# Learning a Binding Surface One Change at a Time: Minibinders for a TPR-like Protein

The target is a TPR-like protein from leotiomyceta.

Target sequence: MVGHAYHLRGRWDAAEELEVQVMETSKKKLGADHPSTLTSMANLASTYRNQGRWDAAEELEVQVMETSKKKLGADHPDTLTSMANLAATYRNQGRHTLTSMNNLAFTLKGQGLTNKAISLMENCCKLQAVVLGPQHPYTISSREALTTWRLEVRELSERNYS

Starting binder sequence: ERAWIRLFRFGIREARRNPSPEAIEILEGVIENIEENLRDPSLSEEDRREFRRLLRESRELLRRIRAQ

Structure prediction before any mutation:
């Protein structure tokens, strides 16, 4: 398993090196808007997606999508393909972000920064409901944590006045 | 990593991708949280600049969605 995973990683790294060279050469010789250059950018973006490098993939995919829309129109098959690729990249970025936000909210709570934790968890719950669905276990778990934290803040405030 | 900036960027992108009543709620939450963070005097100049950019973008998008 480890050897297989290392081998697959090596293939993506080798593909990246060649694809960067192809893309840069195509930009210089044919221009950034040339169909061959757009294809090379899409190939490199695909390699970045397989490496889990979502921000790098997004940078290329936005350029491909914007150029394709301008040159070919919003309804052209190549434009639609570029939009689908960018949407997939956004979903993967979003899933990673939601995991990171959940972890940070619990860290803030554990540090005693409960109001910041609540604010962060509120946004996390809204996004989880849209992305995963209101009945998804992660959405439900986050809402339950939020409810608990709000009650703790209210109970402490009431005791201090009592 | 800057969890707040990543969250705000993600929220703005979701709202742009899927304009809806839920998108309005997301943007209102983003705006409130950015404004709260900007009240922190210890915020770095770099983060303050990025938060102001995200705030402007969120408000513009919110106005656009409400006009639909």
């Amino acid at each position: 398993m480890v050897g297989h995973a290392y081998h697959l990683r090596g293939r993506w790294d080798a593909a990246e090196e060649l694809e960067v060279q192809v893309m840069e050469t195509s930009k210089k010789k044919l221009g950034a808007d040339h169909p061959s250059t757009l294809t090379s950018m899409a190939n490199l973006a695909s390699t970045y997606r397989n490496q889990g490098r979502w921000d790098a993939a997004e940078e290329l995919e936005v350029q491909v999508m914007e150029t394709s829309k301008k040159k070919l129109g919003a309804d052209h098959p190549d434009t639609l393909t570029s939009m689908a690729n960018l949407a997939a990249t956004y979903r993967n970025q979003g899933r990673h972000t939601l995991t990171s936000m959940n972890n940070l909210a619990f860290t803030l709570k554990g540090q005693g920064l409960t109001n910041k934790a609540i604010s962060l968890m509120e946004n996390c719950c809204k996004l989880q409901a849209v992305v995963l669905g209101p009945q998804h276990p992660y959405t439900i778990s986050s809402r339950e944590a939020l409810t608990t934290w709000r009650l703790e803040v209210r109970e402490l405030s009431e005791r201090n006045y009592s | 990593e800057r969890a707040w900036i990543r969250l705000f960027r993600f929220g703005i992108r979701e709202a742009r991708r899927n304009p809806s009543p839920e998108a309005i709620e997301i943007l209102e939450g983003v705006i409130e949280n950015i404004e709260e963070n900007l009240r922190d005097p210890s915020l770095s100049e770099e983060d303050r600049r990025e938060f102001r950019r995200l705030l402007r973008e969120s408000r513009e998008l919110l106005r656009r969605i409400r006009a639909q």

The structures here are computed models, and whether a change raises, lowers or preserves binding was also judged by computation, not measured in a laboratory.

## Step 1: F8L

Q: If F8L were made in the starting binder, would you expect a stronger or a weaker binder?

A: Weaker, by prediction, so the starting design remains the best design so far. F8 sits in the binder's first helix, and the change trades a large aromatic side chain for a smaller, still greasy one. The model finds no dependable placement on the target for either version, so there are no contacts to compare. The result stands without a structural explanation.

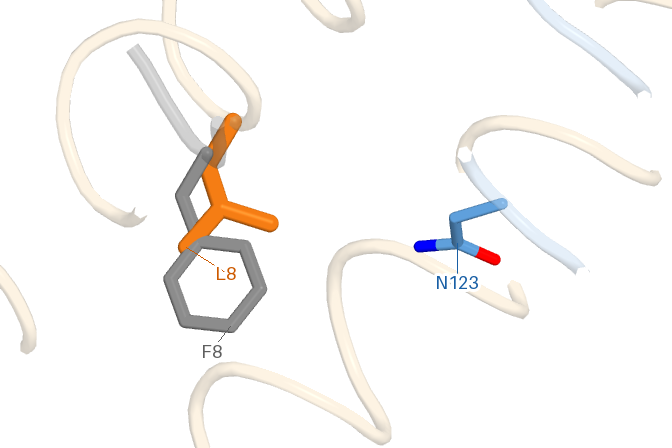
Close-up of F8L, with the old side chain in gray, the new one in orange and the target's N123 in blue. In every panel, a dashed line is a polar contact in that particular model; the text goes by what most predictions agree on, which may be fewer bonds.

## Step 2: L7S

Q: Tag the L7S variant of the starting design with one of: better, worse, tie.

A: Better, by prediction, and S7 is carried forward. Position 7 is also in the binder's first helix. With leucine there, the model has no reliable placement; with serine, it has S7 resting against the target's M101. Serine is much smaller than leucine and carries a polar hydroxyl, so one possible inference is that a slim side chain suits this spot better than a bulky one. With no trustworthy "before" picture, that reading stays tentative.

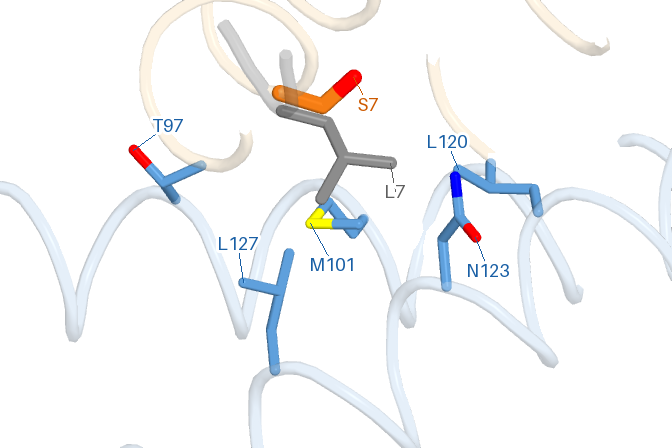
Close-up of L7S, with the target's T97, M101, L120, N123 and L127 drawn.

## Step 3: R6A + E36M

Q: Real talk, is R6A + E36M bad news for binding?

A: No, good news: predicted binding rises, and both changes join the best design so far. In the binder's first helix, R6 only grazes the target's H96, T97 and S100, and A6 keeps just a light touch on T97. In the second helix, E36 makes slight contact with the target's K116 and S119, whereas M36 settles firmly against both. A likely inference is that methionine's long, greasy side chain covers the carbon chain of K116 well. One feature looks less welcome: the binder's E32 now lies near the target's E122, and both are negative. Because the two changes arrive together, neither can be given the credit alone.

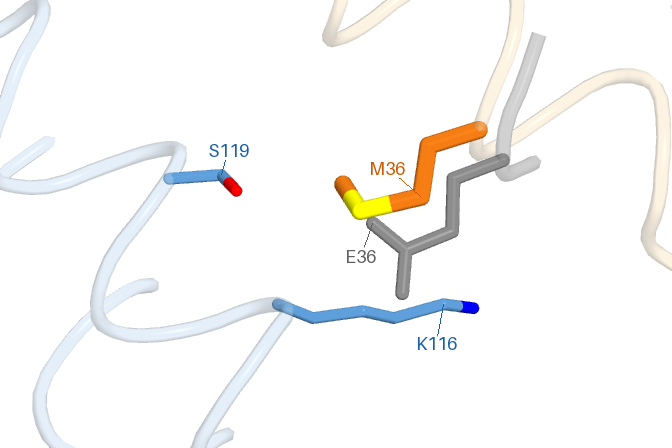
Close-up of E36M, with the target's K116 and S119 drawn.

## Step 4: E1F

Q: Would swapping the best design so far for its E1F variant improve our predicted hit against the target?

A: No, a large setback is predicted, and E1 stays. This residue lies in the loop at the very start of the binder. Neither the original glutamate nor the new phenylalanine holds a lasting contact with the target, so the interface doesn't show why the prediction falls so far. The step is a useful caution: adding a big aromatic residue near a binding surface doesn't guarantee that it finds something to bind.

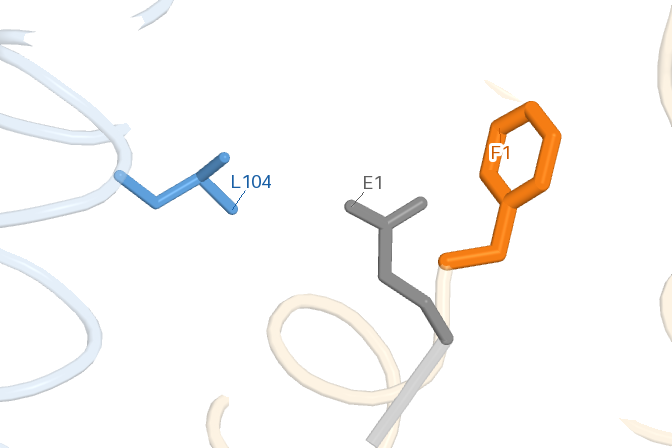
Close-up of E1F, with the target's L104 drawn.

## Step 5: V30H

Q: If V30H were made, would you call the result a stronger or a weaker binder?

A: Much weaker, by prediction, so V30 is kept. V30 sits in the binder's second helix, where it lightly brushes the target's N123. With histidine in its place, the model no longer settles on a way for the binder to dock. Histidine is larger than valine, and it may simply be too big for this position, though that is an inference.

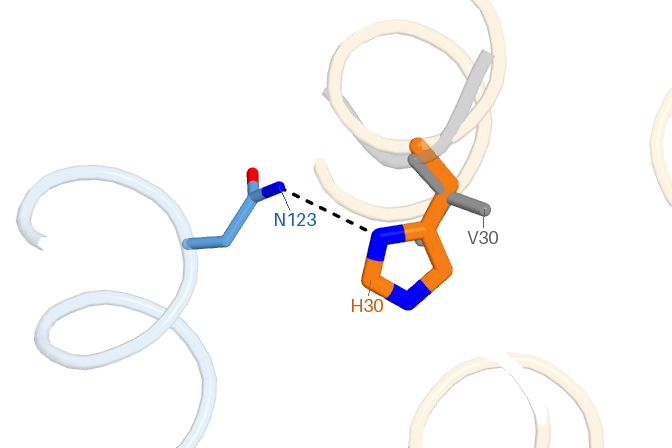
Close-up of V30H, with the target's N123 drawn.

## Step 6: I26Q + G29S

Q: Tag the I26Q + G29S variant with one of: better, worse, tie.

A: Worse, and by a wide margin in the prediction; neither change is kept. Both positions are in the binder's second helix. I26 nestles against the target's L127, a greasy-to-greasy match, while G29 has only faint contact with the target's N123 and K126. With both changes in place, the modelled docking is no longer reliable. Glutamine is polar, so it probably suits L127 less well than isoleucine does. The pair was tried together, however, and the share of the loss due to G29S is unknown.

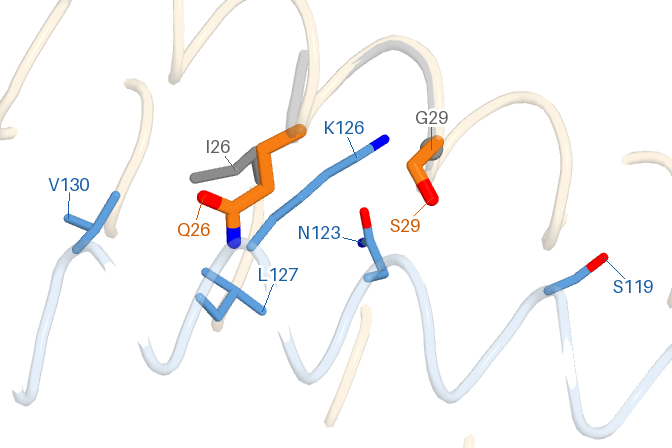
Close-up of I26Q and G29S, with the variant laid onto the earlier design's pose and the target's S119, N123, K126, L127 and V130 drawn.

## Step 7: V30M

Q: Real talk, is V30M bad news for binding?

A: Yes, predicted binding suffers badly, and V30 stays again. The contacts alone would suggest otherwise. V30 merely brushes the target's N123, while in the variant the backbone of M30 forms a hydrogen bond to that same residue. The uneasy closeness between the binder's E32 and the target's E122 also disappears. Neither difference explains the drop. Methionine, like histidine, is larger than valine, so limited room at position 30 remains a reasonable inference, but not one the contacts prove.

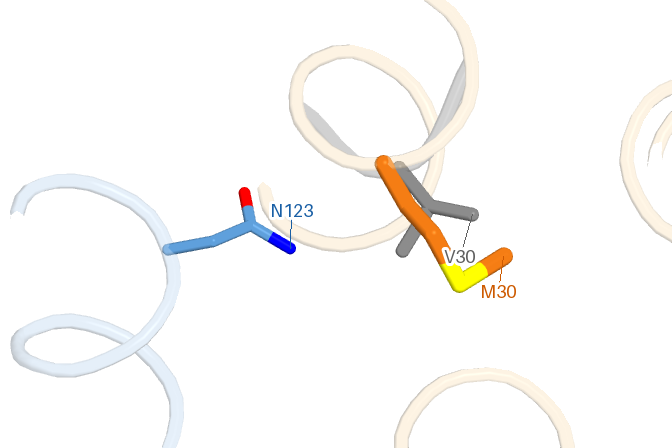
Close-up of V30M, with the target's N123 drawn.

## Step 8: I26A + M36D

Q: Would swapping the best design so far for the I26A + M36D variant improve our predicted hit?

A: No, a large setback is predicted, and I26 and M36 both remain. In the binder's second helix, A26 still sits against the target's L127, but D36 loses the hold that M36 has on the target's K116 and S119. That is notable, because aspartate and lysine carry opposite charges; here the attraction produces no lasting contact. Losses appear elsewhere too: the binder's E14 leaves the target's V131, E22 leaves V130, and the backbone hydrogen bond from E25 to K126 is gone. The likely inference is that two smaller side chains give the target less greasy cover, but the step cannot say which one matters more.

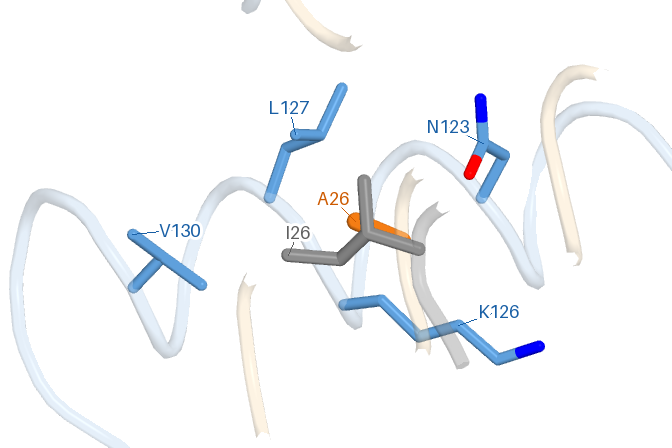
Close-up of I26A, with the target's N123, K126, L127 and V130 drawn.

## Step 9: E25D

Q: If E25D were made, would you call the result a stronger or a weaker binder?

A: Neither; the prediction is comparable to before, and E25 is retained. At this position in the binder's second helix, both versions lie against the target's K126 and make a hydrogen bond to it through the binder's backbone. Aspartate is one carbon shorter than glutamate but keeps the negative charge. Since the hydrogen bond doesn't depend on the side chain, it makes sense that so mild a swap changes little.

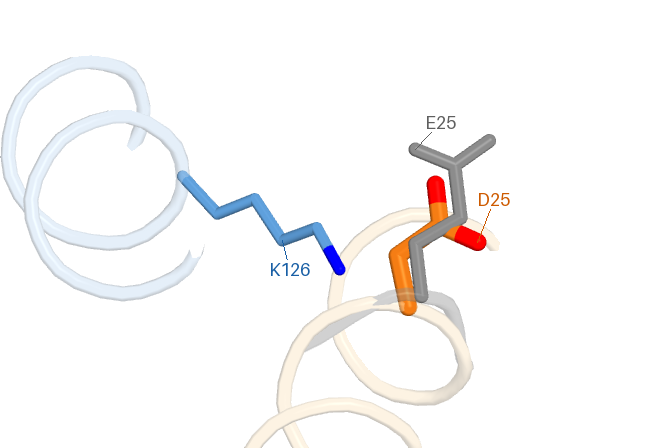
Close-up of E25D, with the target's K126 drawn.

## Step 10: G11V + R13H

Q: Tag the G11V + R13H variant with one of: better, worse, tie.

A: Worse, with a large predicted loss, so G11 and R13 stay. Both are in the binder's first helix. G11 hardly meets the target's L127, but R13 is busy: it pairs its positive charge with the target's E58, lies against Y90 and hydrogen-bonds to Q93. In the variant, the model gives no dependable docking for either position. Histidine is shorter than arginine and usually carries less positive charge, so it probably cannot replace all of that work. Valine's added bulk at position 11 may also contribute, and this step cannot separate the two.

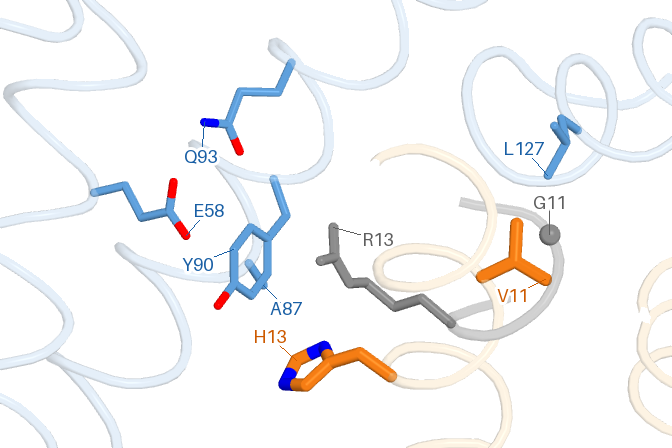
Close-up of R13H and G11V, with the target's E58, A87, Y90, Q93 and L127 drawn.

## Step 11: F10L

Q: Real talk, is F10L bad news for binding?

A: No, good news: predicted binding improves, and L10 is carried forward. F10, in the binder's first helix, lies against the target's G94, T97, L98, L127 and V131. L10 keeps all of those neighbors except V131. Around it the balance is mixed: the side chain of R13 gains a hydrogen bond to the backbone of the target's Y90 but loses its charge pairing with E58, and the binder's E22 no longer touches V130. One inference is that leucine stays greasy enough for this patch while taking up less room. The contact changes alone don't settle it.

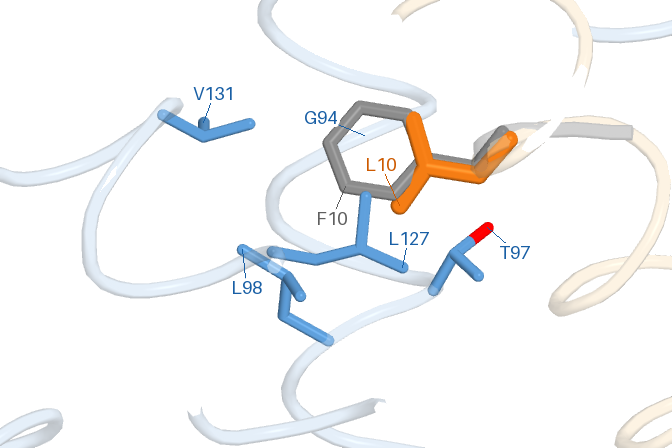
Close-up of F10L, with the target's G94, T97, L98, L127 and V131 drawn.

## Step 12: E25D, now alongside L10

Q: Would swapping the best design so far for its E25D variant improve our predicted hit?

A: No, it's a lateral change by prediction, and E25 stays. The backbone hydrogen bond to the target's K126 is present with either residue. D25 also lies against K126 and pairs its negative charge with the lysine's positive one, contacts that E25 lacks in this version of the design. Even so, the prediction barely moves. Perhaps a charge pair of this kind adds little where the backbone already holds on.

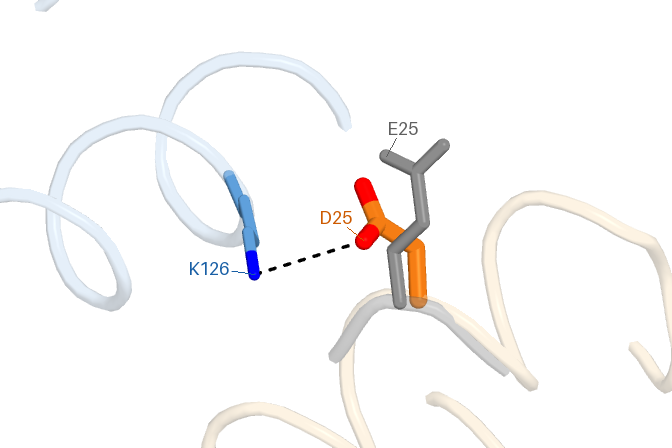
Close-up of E25D in the updated design, with the target's K126 drawn.

## Step 13: E14K

Q: If E14K were made, would you call the result a stronger or a weaker binder?

A: Far weaker, by prediction, so E14 is kept. E14 is in the binder's first helix, where it rests against the target's L127 and V131. With lysine there, the modelled docking becomes unreliable. The change reverses the charge from negative to positive, and the surroundings probably don't accept that, although the contacts listed for E14 are with greasy residues and don't show a charged partner.

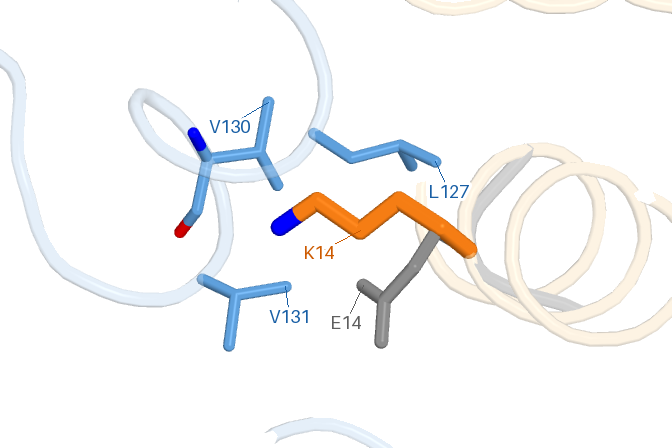
Close-up of E14K, with the variant laid onto the earlier design's pose and the target's L127, V130 and V131 drawn.

## Step 14: R39E

Q: Tag the R39E variant with one of: better, worse, tie.

A: Tie, by prediction, and R39 stays. This is another full charge reversal, this time in the binder's second helix. Neither R39 nor E39 keeps any lasting contact with the target. With no target residue close by to notice the new charge, a flat result is what one would expect.

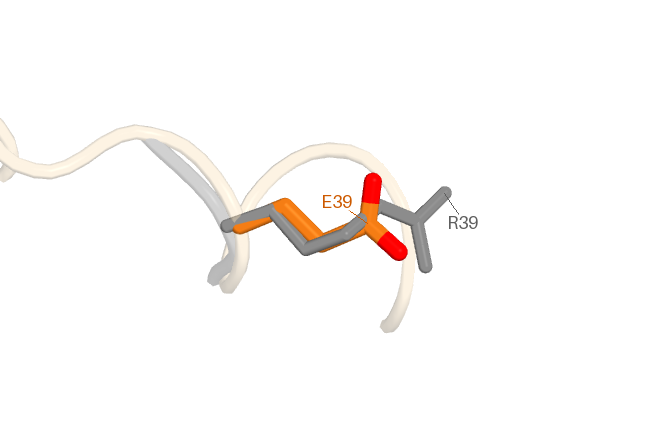
Close-up of R39E, where no target residue is close enough to be drawn.

## Step 15: R13Q + E14Q

Q: Real talk, is R13Q + E14Q bad news for binding?

A: Yes, predicted binding suffers heavily, and R13 and E14 both remain. These neighbors in the binder's first helix do different jobs. R13 lies against the target's Y90, and its side chain hydrogen-bonds to that residue's backbone and to Q93; E14 covers part of L127 and V131. With glutamine at both positions, the model loses its confident docking. Glutamine is polar but uncharged, so losing charge is a plausible cause, though the step doesn't show which position is more to blame.

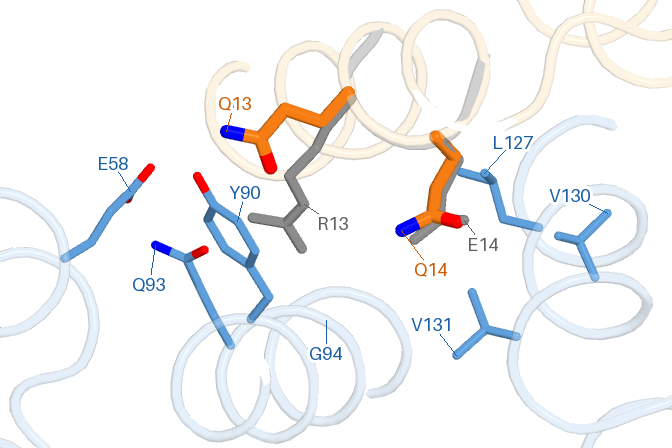
Close-up of R13Q and E14Q, with the variant laid onto the earlier design's pose and the target's E58, Y90, Q93, G94, L127, V130 and V131 drawn.

## Step 16: E14D

Q: Would swapping the best design so far for its E14D variant improve our predicted hit?

A: No, a large setback is predicted, and E14 stays. Aspartate keeps the negative charge and is just one carbon shorter, yet the contacts with the target's L127 and V131 no longer appear in any dependable model. The shorter side chain probably reaches those residues less well. The same swap at position 25 makes almost no difference, which shows how much the location matters.

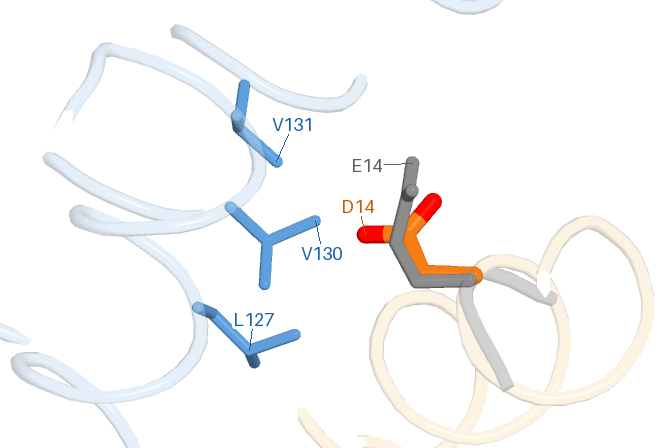
Close-up of E14D, with the variant laid onto the earlier design's pose and the target's L127, V130 and V131 drawn.

## The design that comes out on top

The best design overall is the one reached with F10L. It carries R6A, L7S, F10L and E36M, and it is predicted to bind far better than the starting design.

Final binder sequence: ERAWIASFRLGIREARRNPSPEAIEILEGVIENIEMNLRDPSLSEEDRREFRRLLRESRELLRRIRAQ

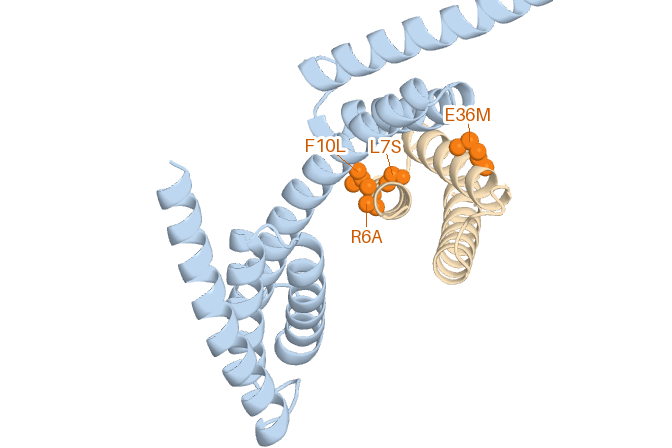
The whole final complex, with the target in pale blue, the binder in pale orange and the side chains that differ from the start shown as orange spheres.

## What this target wants from a binder

The predictions favor two binder helices laid against a largely greasy strip of the target, with a few polar contacts at its edges. In the first helix, A3 and W4 meet the target's L104, and W4 also reaches L108 and L120; neither was varied, so their importance is assumed from the model. Position 7 favors small serine over leucine. Position 10 favors leucine, which is greasy but less bulky than phenylalanine, against G94, T97, L98 and L127.

R13 and E14 look like the most demanding pair. Arginine meets Y90 and Q93, and both variants that replaced it fared far worse, though always with a second change. The evidence at position 14 is firmer: lysine and aspartate each failed alone in the predictions, so both the length and the charge of glutamate seem to matter.

In the second helix, the predictions favor keeping isoleucine at 26 against L127 and valine at 30, where two larger residues did badly. Methionine at 36 suits K116 and S119, though it was only ever tested with a partner change. Position 25 accepts either acidic residue, and position 39 tolerates a reversed charge.

What to avoid, then, is extra bulk at position 30, any trimming or charge reversal at position 14, and the assumption that a new contact must help. One loose end remains: the binder's E32 still sits near the target's E122, an unfavorable pairing of like charges that no step tested directly.